# Fitting a minibinder against an exposed strand

A phenylalanine sits on a strand of our target, offering a partner both an aromatic ring to pack against and a backbone to pair with. The target is a peptidase M28 domain-containing protein from Candidatus Micrarchaeota, and the binder is a 63-residue miniprotein.

Target sequence: MPNEGKIIVSVHCDVIWKAARVKFIRKKGRRYYIGNLDNVICVGAVLRSVIPRVKDRRMKFYFTNGEEIDMVGAKKVMRREGRALYIAVDVTQAARKSDVNVEWPQNVNKKELRKVLGRIPKLKVGFKTGHIDETHVYGKRYPTFSLNIPLEGNMHGKSRVSFWKVKRFGLSLVEILRRIRMNYDKICEFKA

Starting binder: MIRELRDPVDLLQRAQRNSDGVIEVDFSEPEPSISVTYLDDDGELRRARVFLRSDGRWYIEED

This is the structural model for those sequences.
């Protein structure tokens, strides 16, 4: 079936109990989030920008827990959903100027993935390996990668990102997910 | 009673403490929704439906 496969978007919610430690600051006319942004910033982007704009009936969204505890949530999602493309949404360290990083692609045609996502007008997509994340659960059996927002500072501690960059990240995810849908069969390499 | 939910991230934070490690967004109806169980300010367990309306905003209806 052409490009009609299931897509699972997972966003870990561990540590969001410290959301009160996220502050808003203004610097030279720009507004920033500062504090412990892992992964509360992505939860917010998905809730406010992605879910309202996605019209894909074969796409499901999960907020997971237990990433720090043997990735229990990701394991449950994989058991429930089975054969699918799994996309984690997470934070990453800024390493190159990019709007979104694609990290840890597994069981996917990496050349096609770069072609599909690296050619989006006005969107800077980086490709790298990152920190261990939920894709290490999904990649044992299924196609997967993460779509990560680059943060300034220490992503596992105090970090910073502008309001504009978060909004742009969320809108970028919508366009990226649309292009992934249209190229699903070329991207995914399911095992027999 | 239905009211606008201004901080859905905070609500998910509170609900995660009472979840089985997974919260799914339900797209089977026209308004995407999330069923949550959380502890209120009095320590009582509450159930709610959080849903997205056509205006792009999240709303909550408590049981």
């Amino acid at each position: 079936m052409p490009n009609e496969g299931k897509i699972i978007v997972s966003v870990h919610c561990d540590v969001i109990w410290k959301a009160a430690r996220v502050k808003f600051i203004r610097k030279k006319g720009r507004r920033y989030y500062i504090g412990n942004l892992d992964n509360v910033i992505c939860v917010g982007a998905v809730l406010r920008s992605v879910i309202p704009r996605v019209k894909d009936r074969r796409m499901k969204f999960y907020f997971t827990n237990g990433e720090e505890i043997d990735m229990v949530g990701a394991k449950k999602v994989m058991r429930r959903e089975g054969r699918a493309l799994y996309i984690a949404v997470d934070v990453t360290q800024a390493a190159r100027k990019s709007d979104v990083n694609v990290e840890w692609p597994q069981n996917v045609n990496k050349k096609e993935l770069r072609k599909v996502l690296g050619r989006i007008p006005k969107l800077k997509v980086g490709f790298k390996t990152g920190h261990i994340d939920e894709t290490h659960v999904y990649g044992k059996r299924y196609p997967t990668f993460s779509l990560n927002i680059p943060l300034e500072g220490n992503m596992h501690g105090k970090s910073r990102v502008s309001f504009w960059k978060v909004k742009r990240f969320g809108l970028s995810l919508v366009e990226i997910l649309r292009r992934i849908r249209m190229n699903y069969d070329k991207i995914c390499e399911f095992k027999a | 009673m239905i009211r606008e939910l201004r901080d859905p991230v905070d609500l998910l934070q509170r609900a995660q403490r009472n979840s089985d490690g997974v919260i799914e967004v339900d797209f089977s109806e026209p308004e995407p929704s999330i069923s949550v169980t959380y502890l209120d300010d009095d320590g009582e367990l509450r159930r709610a439906r959080v849903f997205l309306r056509s205006d792009g905003r999240w709303y909550i209806e408590e049981d």

That phenylalanine is the target's Phe63. The binder lays its first strand alongside it and rests a helix nearby. Every structure and outcome here is a computational prediction, with no experimental measurement behind it. Each design edits the current lead, initially the starting binder, and is compared with it.

## Design 1

Q: What happens on changing glutamine 16 to valine? In the binder's helix, Gln16 touches target Cys13 and Asn65, and hydrogen-bonds to Asn65 and the Phe63 backbone.

A: The design ranks better and becomes the current lead. Val16 gives up those hydrogen bonds but packs against target Cys13, Thr64 and Asn65. A compact nonpolar group probably suits this spot better than a flexible amide.

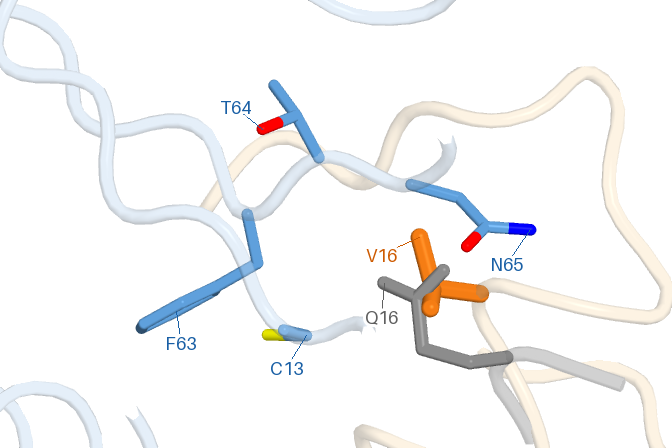
Glutamine 16 to valine near target Cys13, Phe63, Thr64 and Asn65, with the old side chain gray, the new one orange and target residues blue. Here and below, any dashes link polar atoms that lie close in one sampled model; some don't hold up in repeat predictions, and the text doesn't count them.

## Design 2

Q: How about valine 9 to tryptophan, arginine 14 to asparagine and arginine 17 to histidine, all in the helix? Val9 rests on target Val40 and Val43, Arg14 has no lasting contact, and Arg17 grazes target Val15 and Asn65.

A: Together they score far below the current lead. Trp9 keeps both partners, Asn14 brushes target Trp17, and His17 hydrogen-bonds to target Asn65. However, binder Pro8 loses target Leu47 and binder Val16 loses target Thr64, so the bulky tryptophan may be nudging the helix aside.

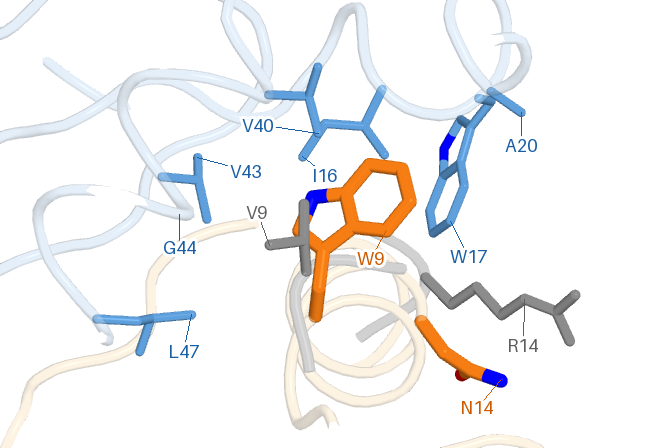
Valine 9 to tryptophan and arginine 14 to asparagine, with target Trp17, Val40 and Val43.

## Design 3

Q: What of valine 16 to arginine, arginine 17 to asparagine and leucine 52 to aspartate? Val16 and Arg17 lie by target Asn65, while Leu52, on the binder's third strand, covers target Ile51 and Pro52.

A: The trio is predicted to destabilize the complex severely. No reliable binding arrangement emerges. Putting charges at two nonpolar contacts is a plausible cause, though the edits cannot be separated.

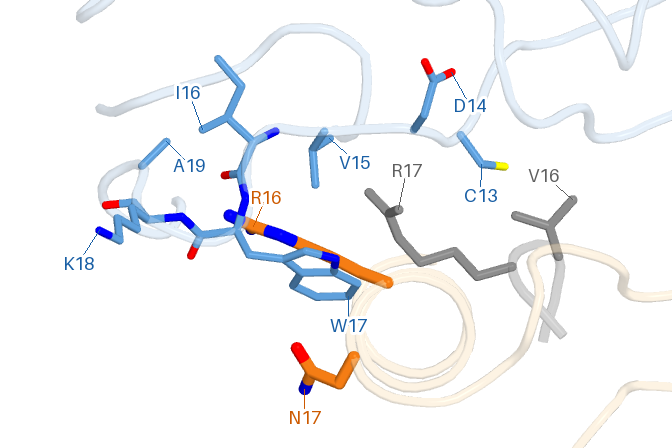
Valine 16 to arginine and arginine 17 to asparagine, overlaid on the earlier pose near target Cys13 through Ala19.

## Design 4

Q: What follows from proline 8 to aspartate and glycine 21 to aspartate? The helix's Pro8 touches target Leu47, and Gly21, in a loop, makes a backbone hydrogen bond with target Asn65.

A: This design ranks far worse, and its placement on the target is uncertain. Aspartate is a poor partner for leucine, and the loop may need glycine's flexibility.

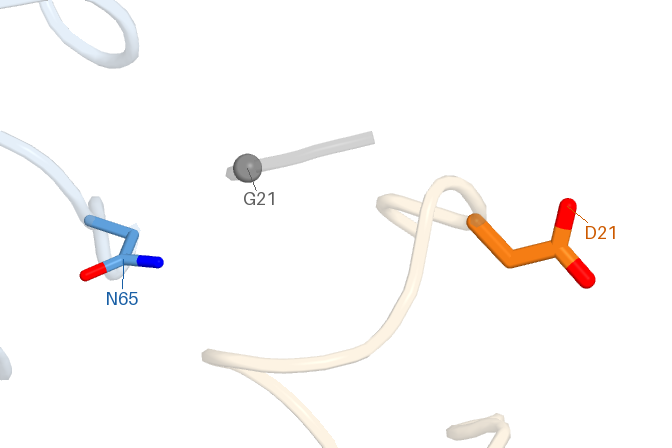
Glycine 21 to aspartate, overlaid on the earlier pose beside target Asn65.

## Design 5

Q: And arginine 14 to proline with arginine 17 to glutamine? Of these helix residues, only Arg17 reaches the target, lightly, at Val15 and Asn65.

A: Predicted binding is greatly diminished. Pro14 stays clear of the target, and Gln17 only skims target Cys13, Asp14, Val15 and Asn65. Proline lacks the backbone hydrogen that helices rely on, so it may distort this one.

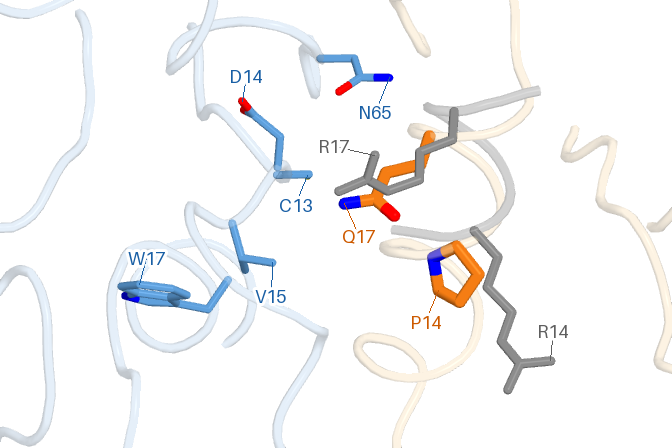
Arginine 14 to proline and arginine 17 to glutamine, with target Cys13, Asp14, Val15 and Asn65.

## Design 6

Q: How do arginine 14 to glutamate, arginine 17 to lysine and phenylalanine 27 to leucine fare? The arginines have little or no contact, while Phe27, in a loop, packs against target Ile51 and Phe61.

A: They score below the current lead. Glu14 makes no lasting contact and Lys17 grazes target Asn65. Leu27 leaves Ile51 for target Val54 and Met59, keeping Phe61 and adding a backbone hydrogen bond to Met59. Several helix contacts disappear, which may outweigh those gains.

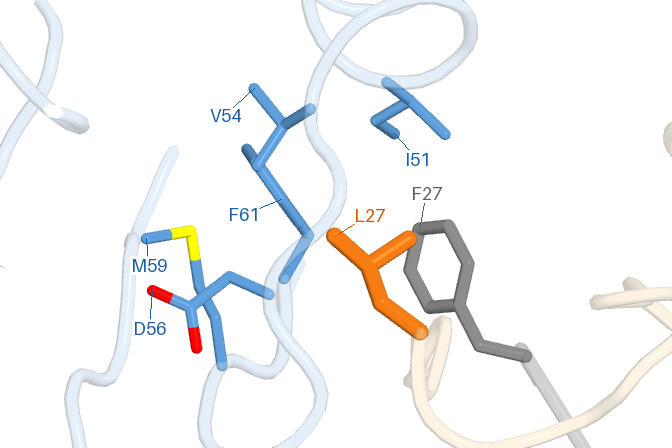
Phenylalanine 27 to leucine among target Ile51, Val54, Met59 and Phe61.

## Design 7

Q: What about valine 9 to serine and valine 16 to tyrosine? Val9 meets target Val40 and Val43, and Val16 meets target Cys13, Thr64 and Asn65.

A: The pair ranks far worse, with no dependable pose. Serine offers little nonpolar surface and tyrosine may be too large, so either could unseat the helix.

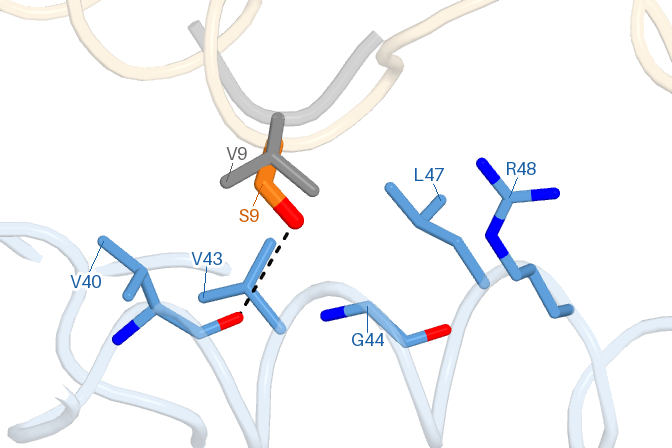
Valine 9 to serine near target Val40, Val43 and Leu47.

## Design 8

Q: What does arginine 14 to lysine do alone? Arg14 has no steady partner on the target.

A: The ranking is essentially unchanged, and the current lead stays. Lys14 also makes no lasting contact and keeps the positive charge, which probably explains the tie.

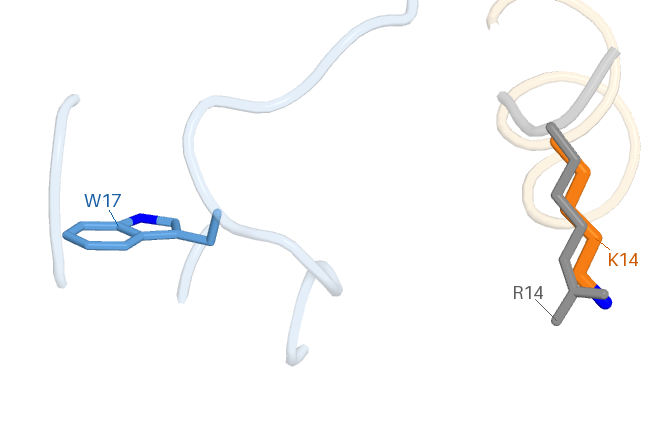
Arginine 14 to lysine, with target Trp17.

## Design 9

Q: What comes of valine 16 to isoleucine and valine 22 to isoleucine? Val16 sits against target Cys13, Thr64 and Asn65, while Val22, on the first strand, touches target Gly73 and Val77.

A: The pair is predicted to stabilize the complex, and both edits carry forward. Ile16 keeps its partners and adds a backbone hydrogen bond to target Asn65. Ile22 additionally reaches target Tyr62 and Lys76, and binder Glu24 switches its salt bridge from target Lys60 to Arg80. Slightly larger branched side chains may fill the space more snugly.

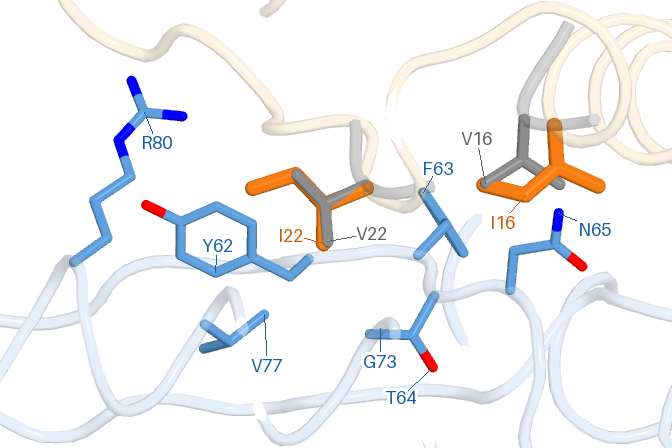
Valine 16 to isoleucine and valine 22 to isoleucine, with target Tyr62, Thr64, Asn65, Gly73 and Val77.

## Design 10

Q: What about valine 9 to isoleucine, aspartate 10 to glutamate and isoleucine 22 to valine? Val9 contacts target Val40 and Val43, Asp10 has no steady partner, and Ile22 meets target Tyr62, Gly73, Lys76 and Val77.

A: This design ranks worse. Ile9 adds target Gly44, Glu10 stays free, and Val22 keeps the same partners. The salt bridge to target Arg80 passes from binder Glu24 to Asp20. These contacts do not clearly explain the drop.

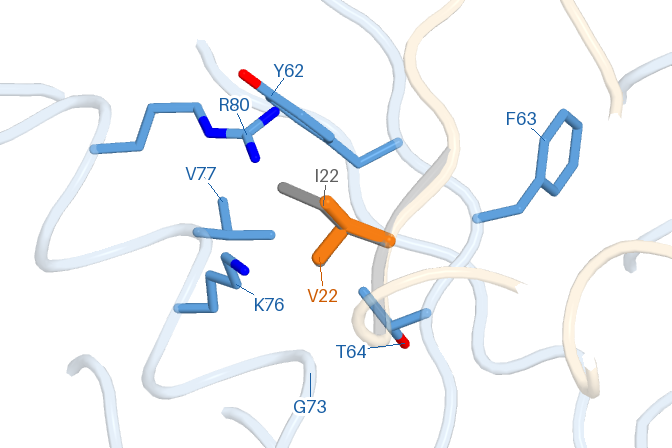
Isoleucine 22 to valine among target Tyr62, Gly73, Lys76 and Val77.

## Design 11

Q: How does leucine 12 to alanine work with phenylalanine 27 to leucine? From the helix, Leu12 packs against target Leu47 and Phe63, while Phe27 covers target Ile51 and Phe61.

A: The result scores far below the current lead. Ala12 only skims the target, Leu27 again shifts toward target Val54 and Met59, and binder Val25 loses its packing against target Phe61 and Phe63. Alanine probably leaves a gap in the hydrophobic center, though Leu27 may share the blame.

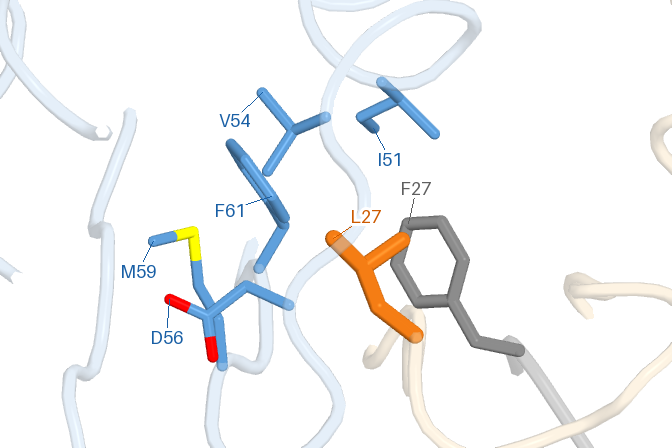
Phenylalanine 27 to leucine, with target Ile51, Val54, Met59 and Phe61.

## Design 12

Q: What happens with proline 8 to isoleucine, isoleucine 23 to tryptophan and leucine 52 to phenylalanine? Pro8 touches target Leu47, Ile23 pairs its backbone with target Phe63, and Leu52 lies on target Ile51 and Pro52.

A: They are predicted to diminish binding sharply. Ile8 keeps target Leu47, Trp23 adds packing against target Phe63 and Asn65, and Phe52 meets target Leu47 and Ile51. But binder Leu12 loses both its partners, suggesting that the added bulk displaces the helix.

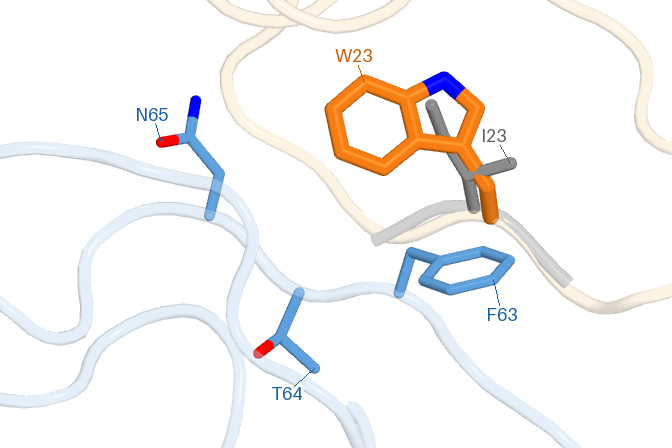
Isoleucine 23 to tryptophan beside target Phe63, Thr64 and Asn65.

## Design 13

Q: And arginine 14 to lysine, phenylalanine 27 to methionine and valine 50 to isoleucine? Phe27 contacts target Ile51 and Phe61; neither Arg14 nor the third strand's Val50 steadily touches the target.

A: This combination scores above the current lead and replaces it. Met27 keeps both partners, while Lys14 and Ile50 stay off the interface, so the contacts do not explain the gain. Lysine alone made no difference earlier, which hints at methionine's adaptable shape or better internal packing from Ile50.

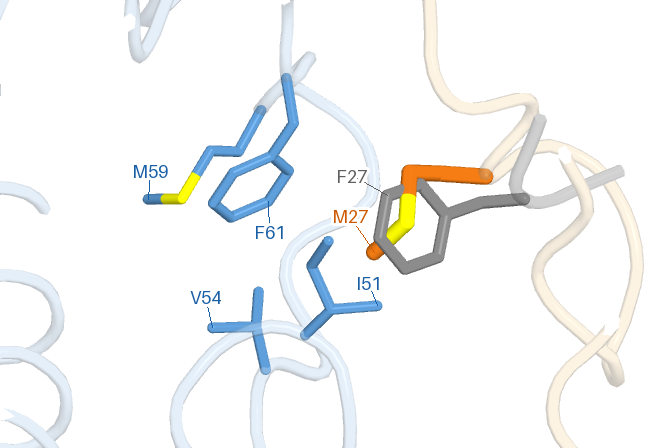
Phenylalanine 27 to methionine near target Ile51, Val54, Met59 and Phe61.

## Design 14

Q: What does glutamine 13 to arginine change? In the binder's helix, Gln13 leans on target Val40.

A: The design ranks about level, so the edit is not kept. Arg13 retains target Val40 and adds Val15, but its charge finds no partner, which may be why little changes.

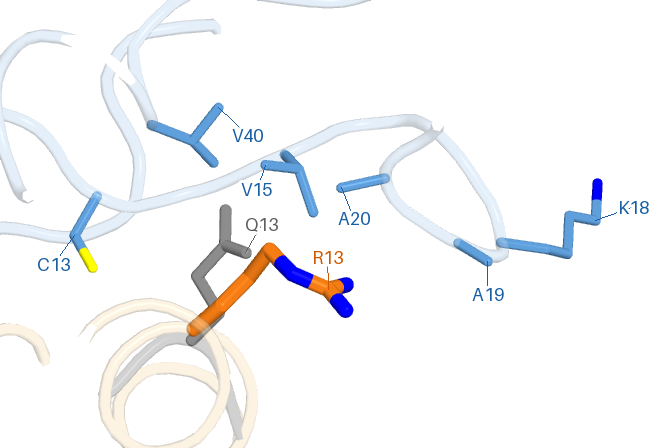
Glutamine 13 to arginine near target Val15 and Val40.

## Design 15

Q: How about leucine 12 to glutamate and aspartate 20 to glutamate? Leu12 sits against target Leu47 and Phe63, and the loop residue Asp20 hydrogen-bonds through its backbone to target Lys76.

A: A large destabilization of the complex is predicted. The binder shifts: Glu12 moves to target Val40 and Gly44 and forms a salt bridge with Arg48, while Glu20 merely brushes target Asn65. The hydrophobic patch likely cannot accommodate a charge.

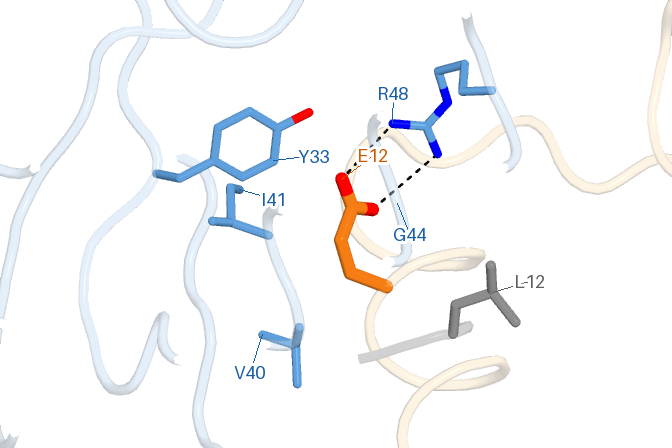
Leucine 12 to glutamate, with the old binder overlaid on the new pose near target Val40, Gly44 and Arg48.

## Design 16

Q: What about arginine 17 to lysine? Arg17 makes only glancing contact with target Val15 and Asn65.

A: It scores about the same, and the current lead stands. Lys17 has no lasting contact, suggesting that those light touches contribute little.

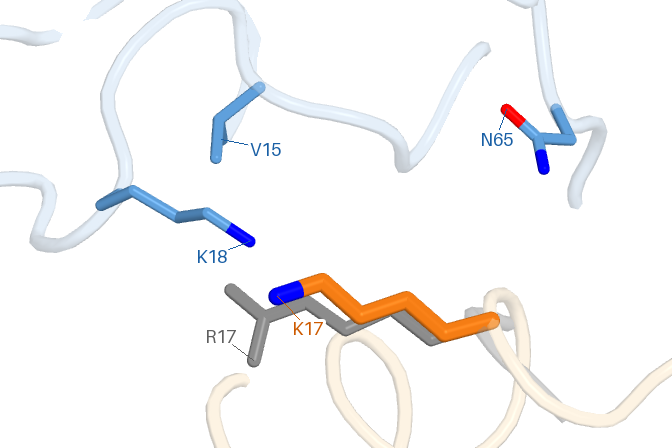
Arginine 17 to lysine, with target Val15, Lys18 and Asn65.

## What this target wants

Design 13 is the overall best, ranking far better than the start with a confidently predicted interface. It carries Lys14, Ile16, Ile22, Met27 and Ile50.

Final binder: MIRELRDPVDLLQKAIRNSDGIIEVDMSEPEPSISVTYLDDDGELRRARIFLRSDGRWYIEED

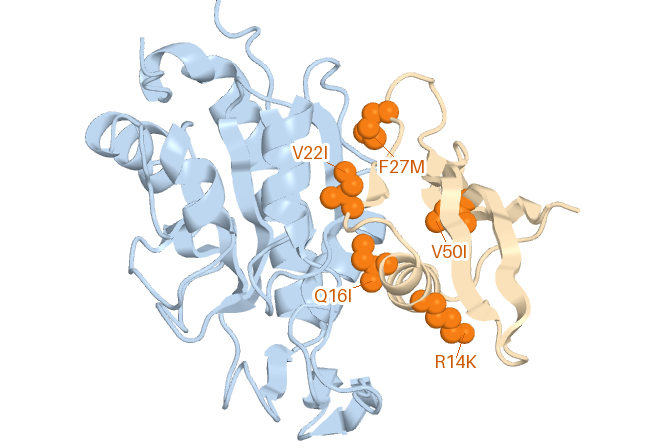
The final complex, with the target pale blue, the binder pale orange and side chains that differ from the start as orange spheres.

The predictions favor a binder whose Gly21, Ile23 and Val25 pair their backbones with target Asn65, Phe63 and Phe61. Around that pairing, they favor medium-sized nonpolar side chains: Leu12 against target Leu47 and Phe63, Val9 against target Val40 and Val43, valine or isoleucine at binder position 16 beside target Thr64, and Ile22 against target Tyr62 and Val77. Binder Met27, Leu52 and Trp58 cover target Ile51, while binder Glu24 supplies a salt bridge to target Arg80.

Binder positions 13, 14 and 17 tolerate the positively charged replacements tried singly. The warnings are less certain because they come from combined edits, but the predictions argue against charges at binder positions 8, 12, 16, 21 and 52, bulky aromatics at 9, 16, 23 and 52, shrinking Val9 or Leu12, and proline in the middle of the helix.